The target was an SCP2 domain-containing protein from Clostridiaceae.

Target sequence: MSDRKTYASGKKFWQVITTMVDFLNADQEENGYIPEDLELKVGYRMDDIGFHHTIVIENGYMKAKEGILEDADVIVKISSQTFHDMNTGKLNPMEALTASLFDFEKGDIGQILLAGNMPTMAYYRRACEKHGIQ

Starting nanobody (VHH), numbered sequentially along the chain: QVQLVESGGGLVQPRGSLRLSCAASGFPFDSLDMSWYRQAPGKEREMVSTIYWLFGITNYSDSVKGRFTISRDNAKNTVYLHMNSLKPEDTAVYYCNAPGWRKMPWGQGTQVTVSS

Computed backbone of the complex, before any changes:
């Protein structure tokens, strides 16, 4: 577990997330790793920064929307610090699960595993680099 | 540039064992699920096993469940397939790939032949 506070508010977190999404979409034509027939909405509730968002995947592209959409398929409750540490490789996801650092308010892990194979950690780290986030 | 190099295949007796390796480079290996596939002559390539980057969860086709074990070593960018209790119907060229990434190239594969 990290004692550091990476995000003080939702503002910076949102900048990172929207940048990550932009990078993923920009590479879609060349790489095509977002399945064109996948439709999935994953909400993230981040009480530590008072910020929530939904990742929408449809028509071969990703979109980030502020707030939890009422028709989200999956809702994950997770702190921004846990999210960051998992996506930068500082925290093993299985360790996070067994330590109860996130849970599912709606849906389950199977829906995320079946959502296709996207290198989101790599793009999250690239977005962090652009915004000076360690 | 993306490369996938499979190795470890060979000729083996029924009920024998083999360990296949897949060396990966040129992409963010630790951020992707990896799968083994196989293709027998005249048949379509089929998924054999998947190891997910998230939680290290594994999945197997019914035909190999209980006999094959997939694993990965992210420090070496390598995925493995441990094959036990081999049968003549396991004879195929085996390939690794990242499922769902439509432009990921295929390697040359590694031939597994189980004598009858």
């Amino acid at each position: 577990m990290s004692d550091r506070k990476t995000y003080a508010s939702g503002k910076k977190f949102w900048q990172v997330i929207t940048t990550m999404v932009d990078f993923l979409n920009a590479d879609q034509e060349e790489n095509g790793y977002i399945p064109e027939d996948l439709e999935l909405k994953v909400g993230y509730r981040m009480d530590d920064i008072g910020f929530h968002h939904t990742i929408v995947i449809e028509n071969g592209y990703m979109k980030a929307k502020e707030g939890i959409l009422e028709d989200a398929d999956v809702i994950v409750k997770i702190s921004s610090q846990t999210f960051h540490d998992m996506n930068t490789g500082k925290l093993n996801p299985m360790e996070a699960l067994t330590a109860s650092l996130f849970d599912f308010e709606k849906g389950d892990i199977g829906q995320i595993l079946l959502a296709g194979n996207m290198p989101t950690m790599a793009y999250y780290r690239r977005a962090c680099e652009k915004h000076g986030i360690q | 540039q993306v490369q996938l190099v499979e190795s470890g295949g060979g000729l083996v007796q029924p009920r024998g064992s083999l360990r296949l390796s897949c060396a990966a480079s040129g992409f963010p290996f630790d951020s992707l699920d990896m799968s083994w596939y196989r293709q027998a002559p005249g048949k379509e390539r089929e998924m054999v096993s998947t190891i997910y980057w998230l939680f290290g969860i594994t999945n197997y086709s019914d035909s190999v469940k209980g006999r094959f074990t997939i694993s990965r070593d992210n420090a070496k960018n390598t995925v493995y397939l441990h094959m036990n209790s081999l049968k003549p119907e396991d004879t195929a060229v085996y390939y690794c790939n990242a499922p769902g990434w439509r432009k990921m190239p295929w390697g040359q594969g590694t031939q597994v032949t189980v004598s009858s």

All structures here were computed, and every statement about binding is a prediction drawn from a modeled interface, not a measurement.

The first candidate, P99H in the binder's CDR3, was expected to hurt binding. The backbone of P99 had formed a hydrogen bond with N117, in a loop of the target. With histidine there, the model could not place the nanobody reliably. Proline restricts backbone motion and may have held CDR3 in a useful shape. The starting sequence remained the working design.

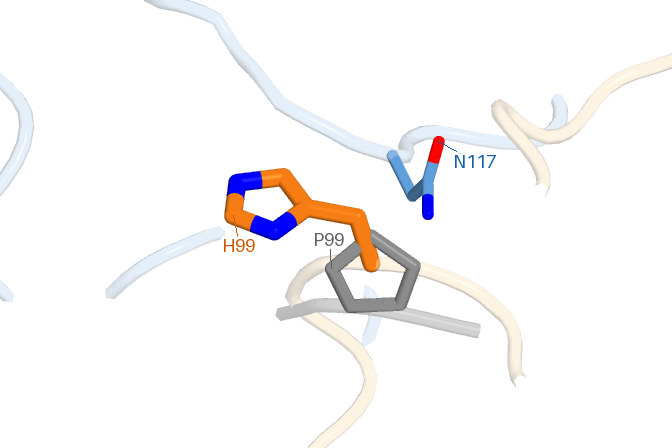
P99H beside target N117, with the old side chain in gray, the new one in orange and target residues in blue. The close-ups each come from a single predicted structure, whose polar contacts are dashed; a bond that most other predictions lack is treated as absent in the text.

D33N/L54F/F55Y scored above the starting sequence and became the working design. In CDR1, N33 kept the backbone hydrogen bond and packing that D33 had made with target N117. In CDR2, L54 had touched target P93, I109 and L113, while F55 had covered P93, M94, L97, F102 and I109. The new F54 took over that whole hydrophobic patch, leaving Y55 to graze N92 and M94. An aromatic ring thus stayed on this greasy surface, although the gain could not be assigned to any single replacement.

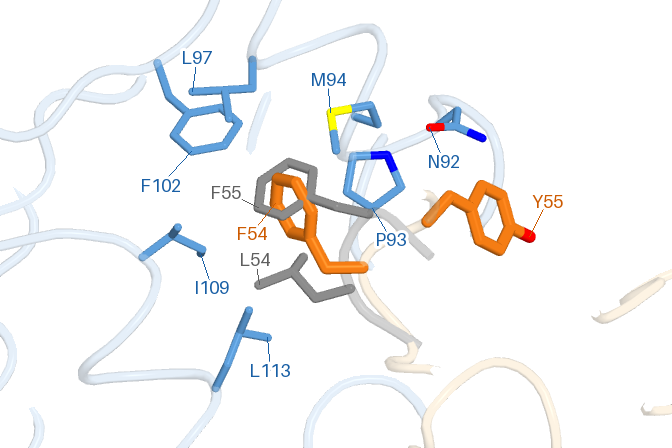
L54F and F55Y with target N92, P93, M94, L97, F102, I109 and L113.

P99L was predicted to be very harmful and was dropped. The binder's backbone hydrogen bond to target N117 gave way to an uncertain docking. Since both a polar ring and a hydrophobic chain had fared worse than proline, its compact shape or rigidity probably mattered more than polarity.

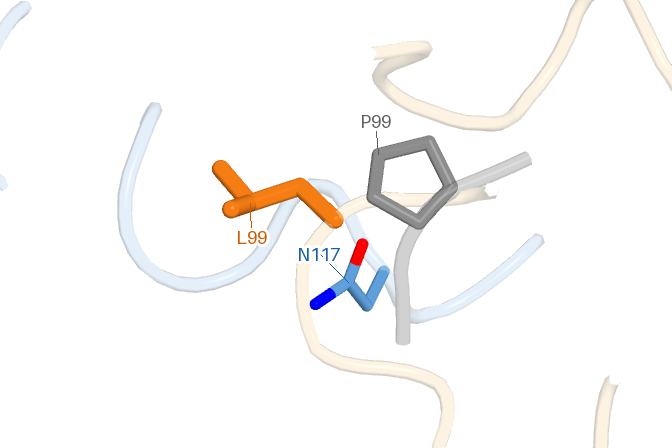
P99L next to target N117.

I57S, in CDR2, was inferior by the score, so isoleucine stayed. I57 had rested against L113 on a target helix, whereas serine made no lasting contact. A short, polar side chain was likely a poor substitute for one that could reach and cover a leucine.

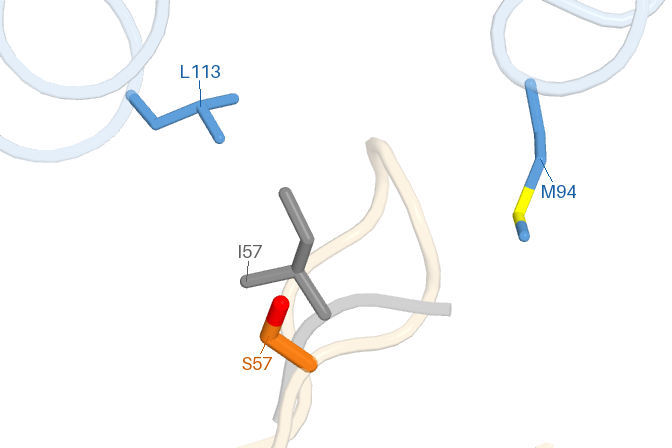
I57S with target M94 and L113.

The CDR1 pair P28M/L32K brought a large predicted loss and was discarded. Binder P28 had lain against target P119 and A122, and binder L32 against N117, M118 and P119. The candidate had no dependable binding geometry. Lysine may have put a charge where nonpolar packing was needed, or methionine may have loosened the loop, but the two effects could not be separated.

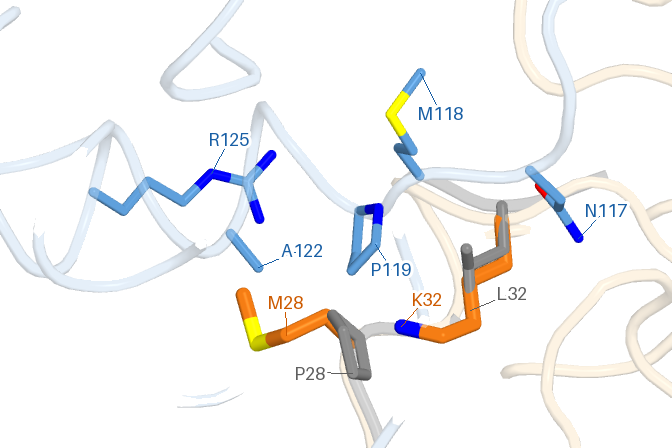
L32K and P28M, laid onto the earlier design's pose, with target N117, M118, P119, A122 and R125.

D30N in CDR1 scored below the working design and was not kept. Binder D30 had formed a salt bridge with R125 on a target helix, and with asparagine the model was unsure where the nanobody sat. Asparagine has nearly the shape of aspartate but is neutral, which pointed to the negative charge as the useful feature.

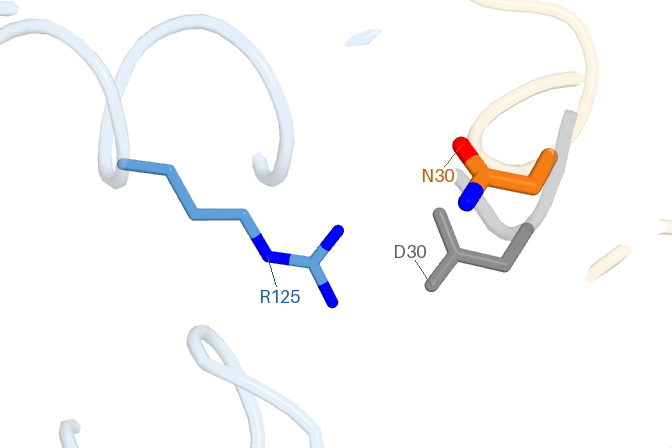
D30N near target R125.

N33V/G100N was expected to hurt considerably and was also set aside. Binder N33 had packed against target N117 and hydrogen-bonded to it through the backbone, while G100 in CDR3 had only brushed target G32. No trustworthy pose emerged for the pair. Valine removed a polar group and asparagine added bulk where there had been no side chain, so either could have disturbed the fit.

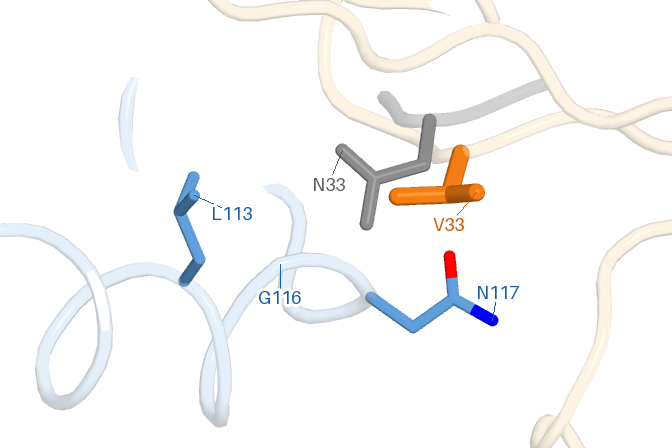
N33V with target L113, G116 and N117.

D30W gave a predicted loss, leaving the working design unchanged. The aspartate's salt bridge to target R125 was again replaced by an uncertain pose. Tryptophan can stack against arginine, but nothing suggested that it compensated here. Both neutral replacements, small and large, were consistent with a preference for an acid.

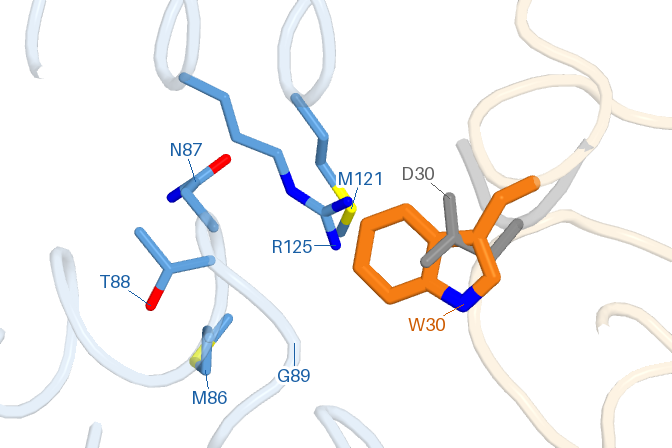
D30W with target M86, N87, T88, G89, M121 and R125.

Y52S in CDR2 was predicted to be harmful and was rejected. The tyrosine had leaned on target L113, and serine held no consistent contact with the target. As at binder position 57, serine seemed too short to reach that leucine.

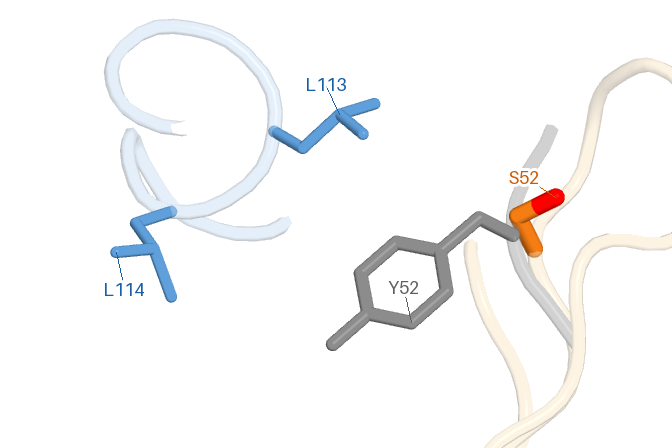
Y52S near target L113 and L114.

W53Y/K103N was superior by the score and was carried forward. In CDR2, W53 had touched target P93 and M121, and the smaller Y53 kept only M121. In CDR3, K103 had packed against target E30, whereas N103 formed a hydrogen bond with that residue's backbone. Binder I57 also gained contact with target M94. A neutral amide suits a backbone partner, which may have helped, but neither replacement was tried alone.

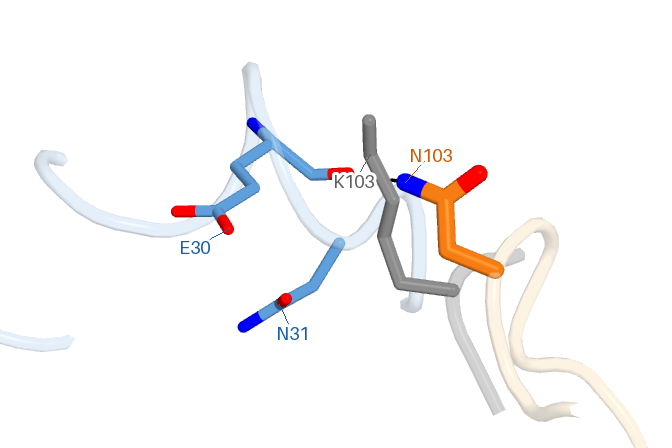
K103N with target E30 and N31.

Y52N was expected to help, and it joined the working design. Asparagine kept the contact with target L113 that tyrosine had made and serine had lost. Nearby, binder F54 left target I109 and reached M86 and N87, while binder S31 gained target M121. Position 52 therefore did not need a ring. A plausible reading was that asparagine was long enough to touch L113, yet small enough to let neighboring residues settle differently.

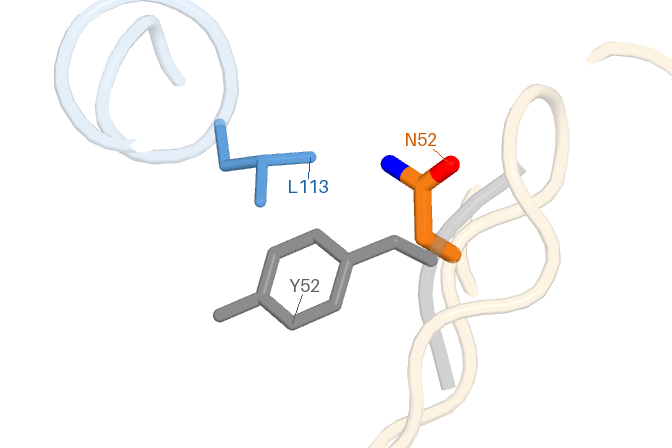
Y52N beside target L113.

S31D in CDR1 scored far below the working design and was not adopted. Binder S31 had nestled against target P119, M121 and A122, with a hydrogen bond to the A122 backbone. Aspartate kept that bond but lost M121. The effect spread along the loop: binder P28 came off target A122, and binder D30 lost its salt bridge to R125. The larger, charged side chain probably fitted this snug site poorly, even with an arginine nearby.

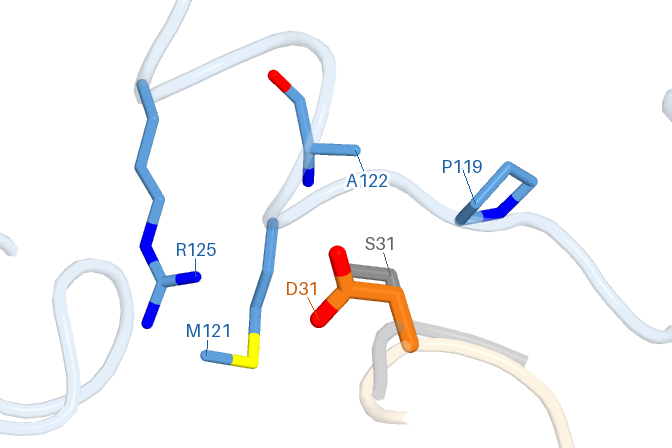
S31D with target P119, M121, A122 and R125.

L32Y produced a large predicted gain and became part of the working design. Leucine had packed against target N117 and P119. Tyrosine kept P119 and reached the target's Y33, adding both packing and a hydrogen bond. Its ring and hydroxyl appeared to suit a site offering nonpolar surface alongside a polar partner, a combination the lysine tried earlier would have matched less well.

The surrounding contacts shifted too. Binder N33 traded its contacts with target N117 for a hydrogen bond to the G116 backbone. Binder Y53 gained a hydrogen bond to the backbone of target M118 and packed against P119, which binder S31 released. Some of the gain may have come from this rearrangement.

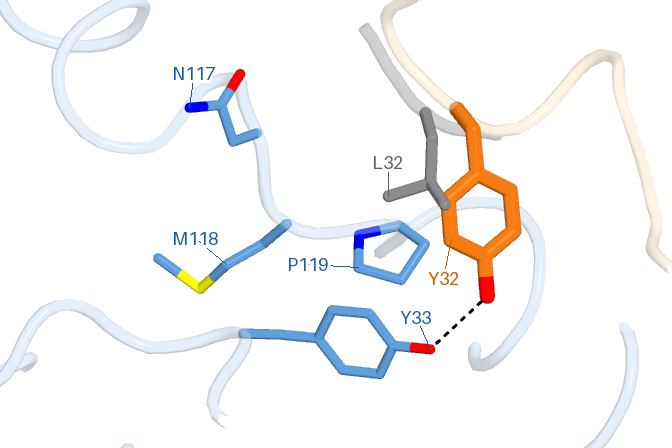
L32Y with target Y33, N117, M118 and P119.

S31A/N103H was predicted to be very harmful and went no further. Binder S31 had touched target M121 and A122 and hydrogen-bonded to the A122 backbone, while N103 had bonded to the backbone of target E30. The changed nanobody could not be docked with confidence. Alanine lacks serine's hydroxyl, and histidine presents its polar atoms differently from asparagine, so either or both could have been responsible.

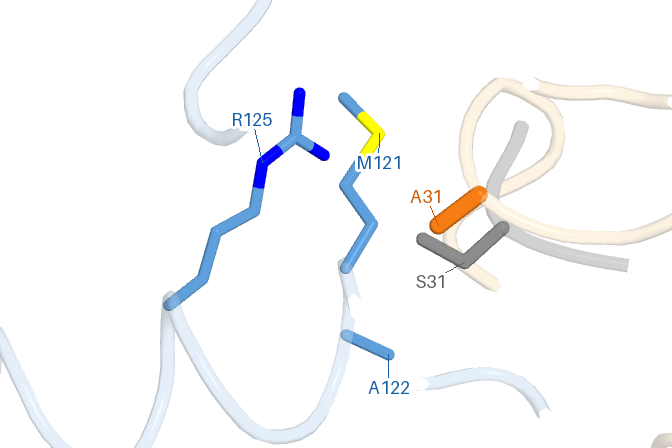
S31A with target M121, A122 and R125.

R102T in CDR3 was far inferior by the score, and arginine was retained. Binder R102 had hydrogen-bonded to the backbone of target E29, packed against target N31 and shared a backbone-to-backbone hydrogen bond with it. With threonine, the pose became uncertain. A short, branched residue probably could not match arginine's reach, and it may also have altered the backbone pairing.

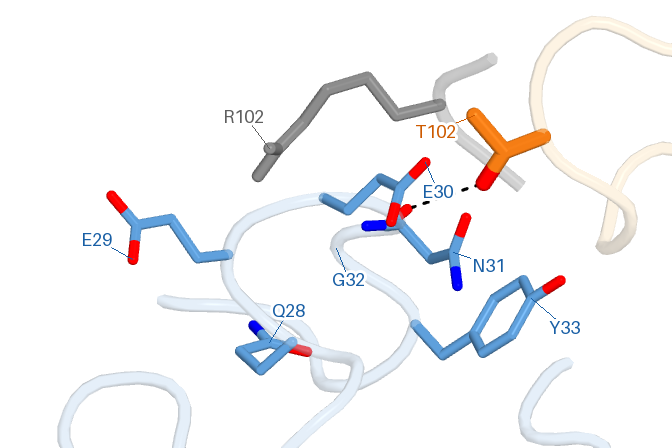
R102T with target Q28, E29, E30, N31, G32 and Y33.

M104A, also in CDR3, was predicted to be helpful and was taken into the working design. Neither methionine nor alanine made a persistent contact with the target, and the only contact change was that binder R102 stopped packing against target N31. The contacts did not explain the gain, though an indirect effect on loop shape was possible.

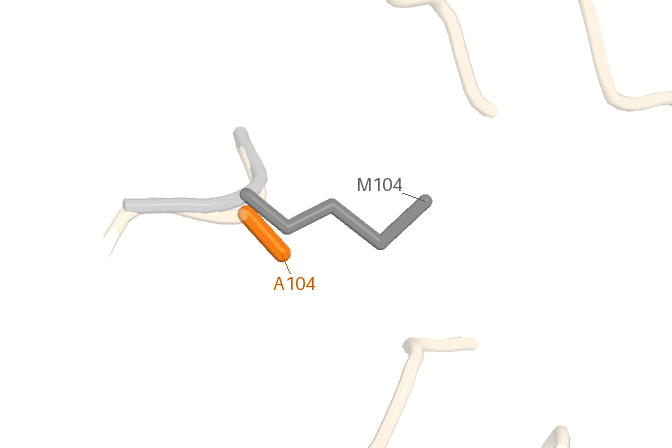
M104A, with no target residue close enough to be drawn.

G100T led to a large predicted loss and was discarded. Binder G100 had lightly touched target N31, G32, Y33 and N117. Threonine packed against N117 and hydrogen-bonded to its backbone, while binder S31 gained target P119 and binder I57 gained L113. However, binder P99 lost its packing against N117. New contacts were evidently no guarantee of a better prediction. Together with the earlier candidate containing G100N, this suggested that the loop needed glycine's small size or backbone freedom.

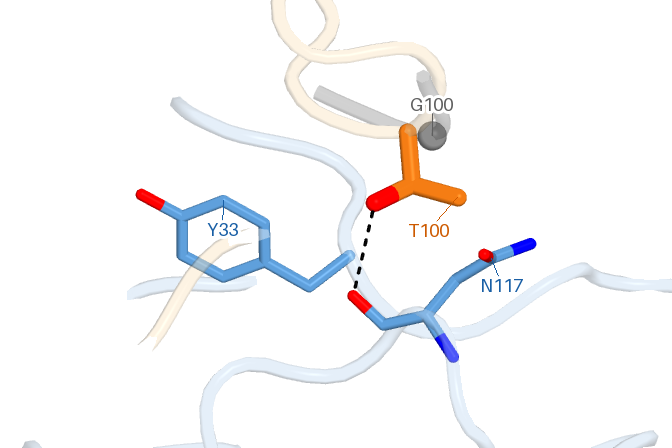
G100T with target Y33 and N117.

F54Y/Y55F/P99G scored below the working design and was not kept. Binder Y54 preserved phenylalanine's contacts with target M86, N87, P93 and M121 and added a hydrogen bond to N87. Binder F55 covered target P93, M94, F102 and I109, just as Y55 had by this stage. G99 only skimmed target N117, where proline had packed, and binder S31 gained target P119. The missing proline was a reasonable suspect given the other results at position 99, but the exchange of aromatic residues could also have contributed.

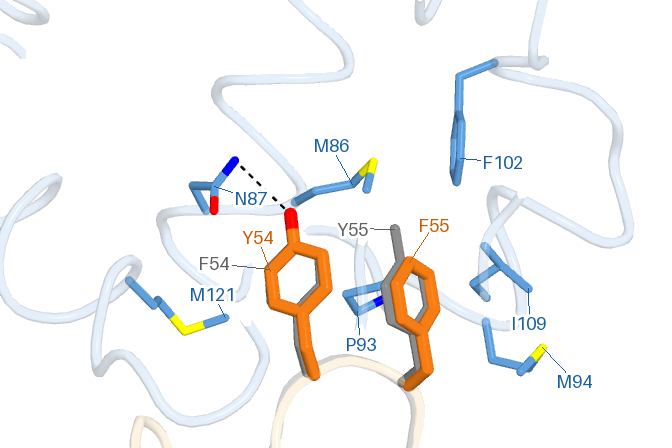
Y55F and F54Y with target M86, N87, P93, M94, F102, I109 and M121.

The best design overall was the one reached with M104A, carrying L32Y/D33N/Y52N/W53Y/L54F/F55Y/K103N/M104A. It scored far above the starting nanobody, and its interface was predicted with confidence.

Final sequence: QVQLVESGGGLVQPRGSLRLSCAASGFPFDSYNMSWYRQAPGKEREMVSTINYFYGITNYSDSVKGRFTISRDNAKNTVYLHMNSLKPEDTAVYYCNAPGWRNAPWGQGTQVTVSS

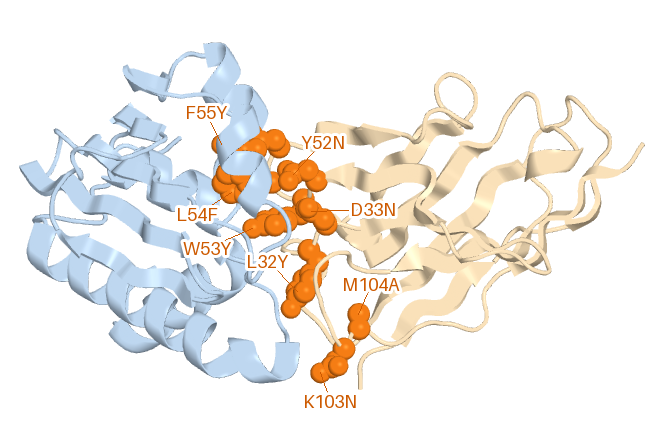
The whole final complex, with the target in pale blue, the binder in pale orange and the side chains that differ from the start as orange spheres.

For this target, the predictions favored a CDR1 fitted closely to the stretch from target G116 to R125. That meant an acid at binder position 30 for R125, and a small serine at 31 against M121 and A122. Tyrosine at 32, bridging target P119 and Y33, gave the clearest gain from a single replacement. Binder N33 supplied hydrogen bonds to target G116 and N117, although its benefit was never isolated.

In CDR2, the predictions favored aromatic residues at 53 to 55, with credit shared among replacements made together. Binder Y53 combined packing with hydrogen bonds to the backbone of target M118, T120 and M121. Binder F54 and Y55 covered the largely hydrophobic surface formed by target M86, P93, M94, F102, I109 and M121. Asparagine was preferred at 52, and isoleucine at 57.

In CDR3, they favored keeping P99 and G100 near target N117, followed by residues that engaged the target from E29 to Y33. Binder W101, which was never varied, lay against target N31 and Y33, while binder R102 and N103 hydrogen-bonded to the target backbone. Alanine was preferred to methionine at 104. The changes to avoid, by these predictions, were removing the charge at binder position 30, adding an acid at 31, shortening 52 or 57 to serine, replacing proline at 99, putting a side chain at 100 and trading the arginine at 102 for threonine.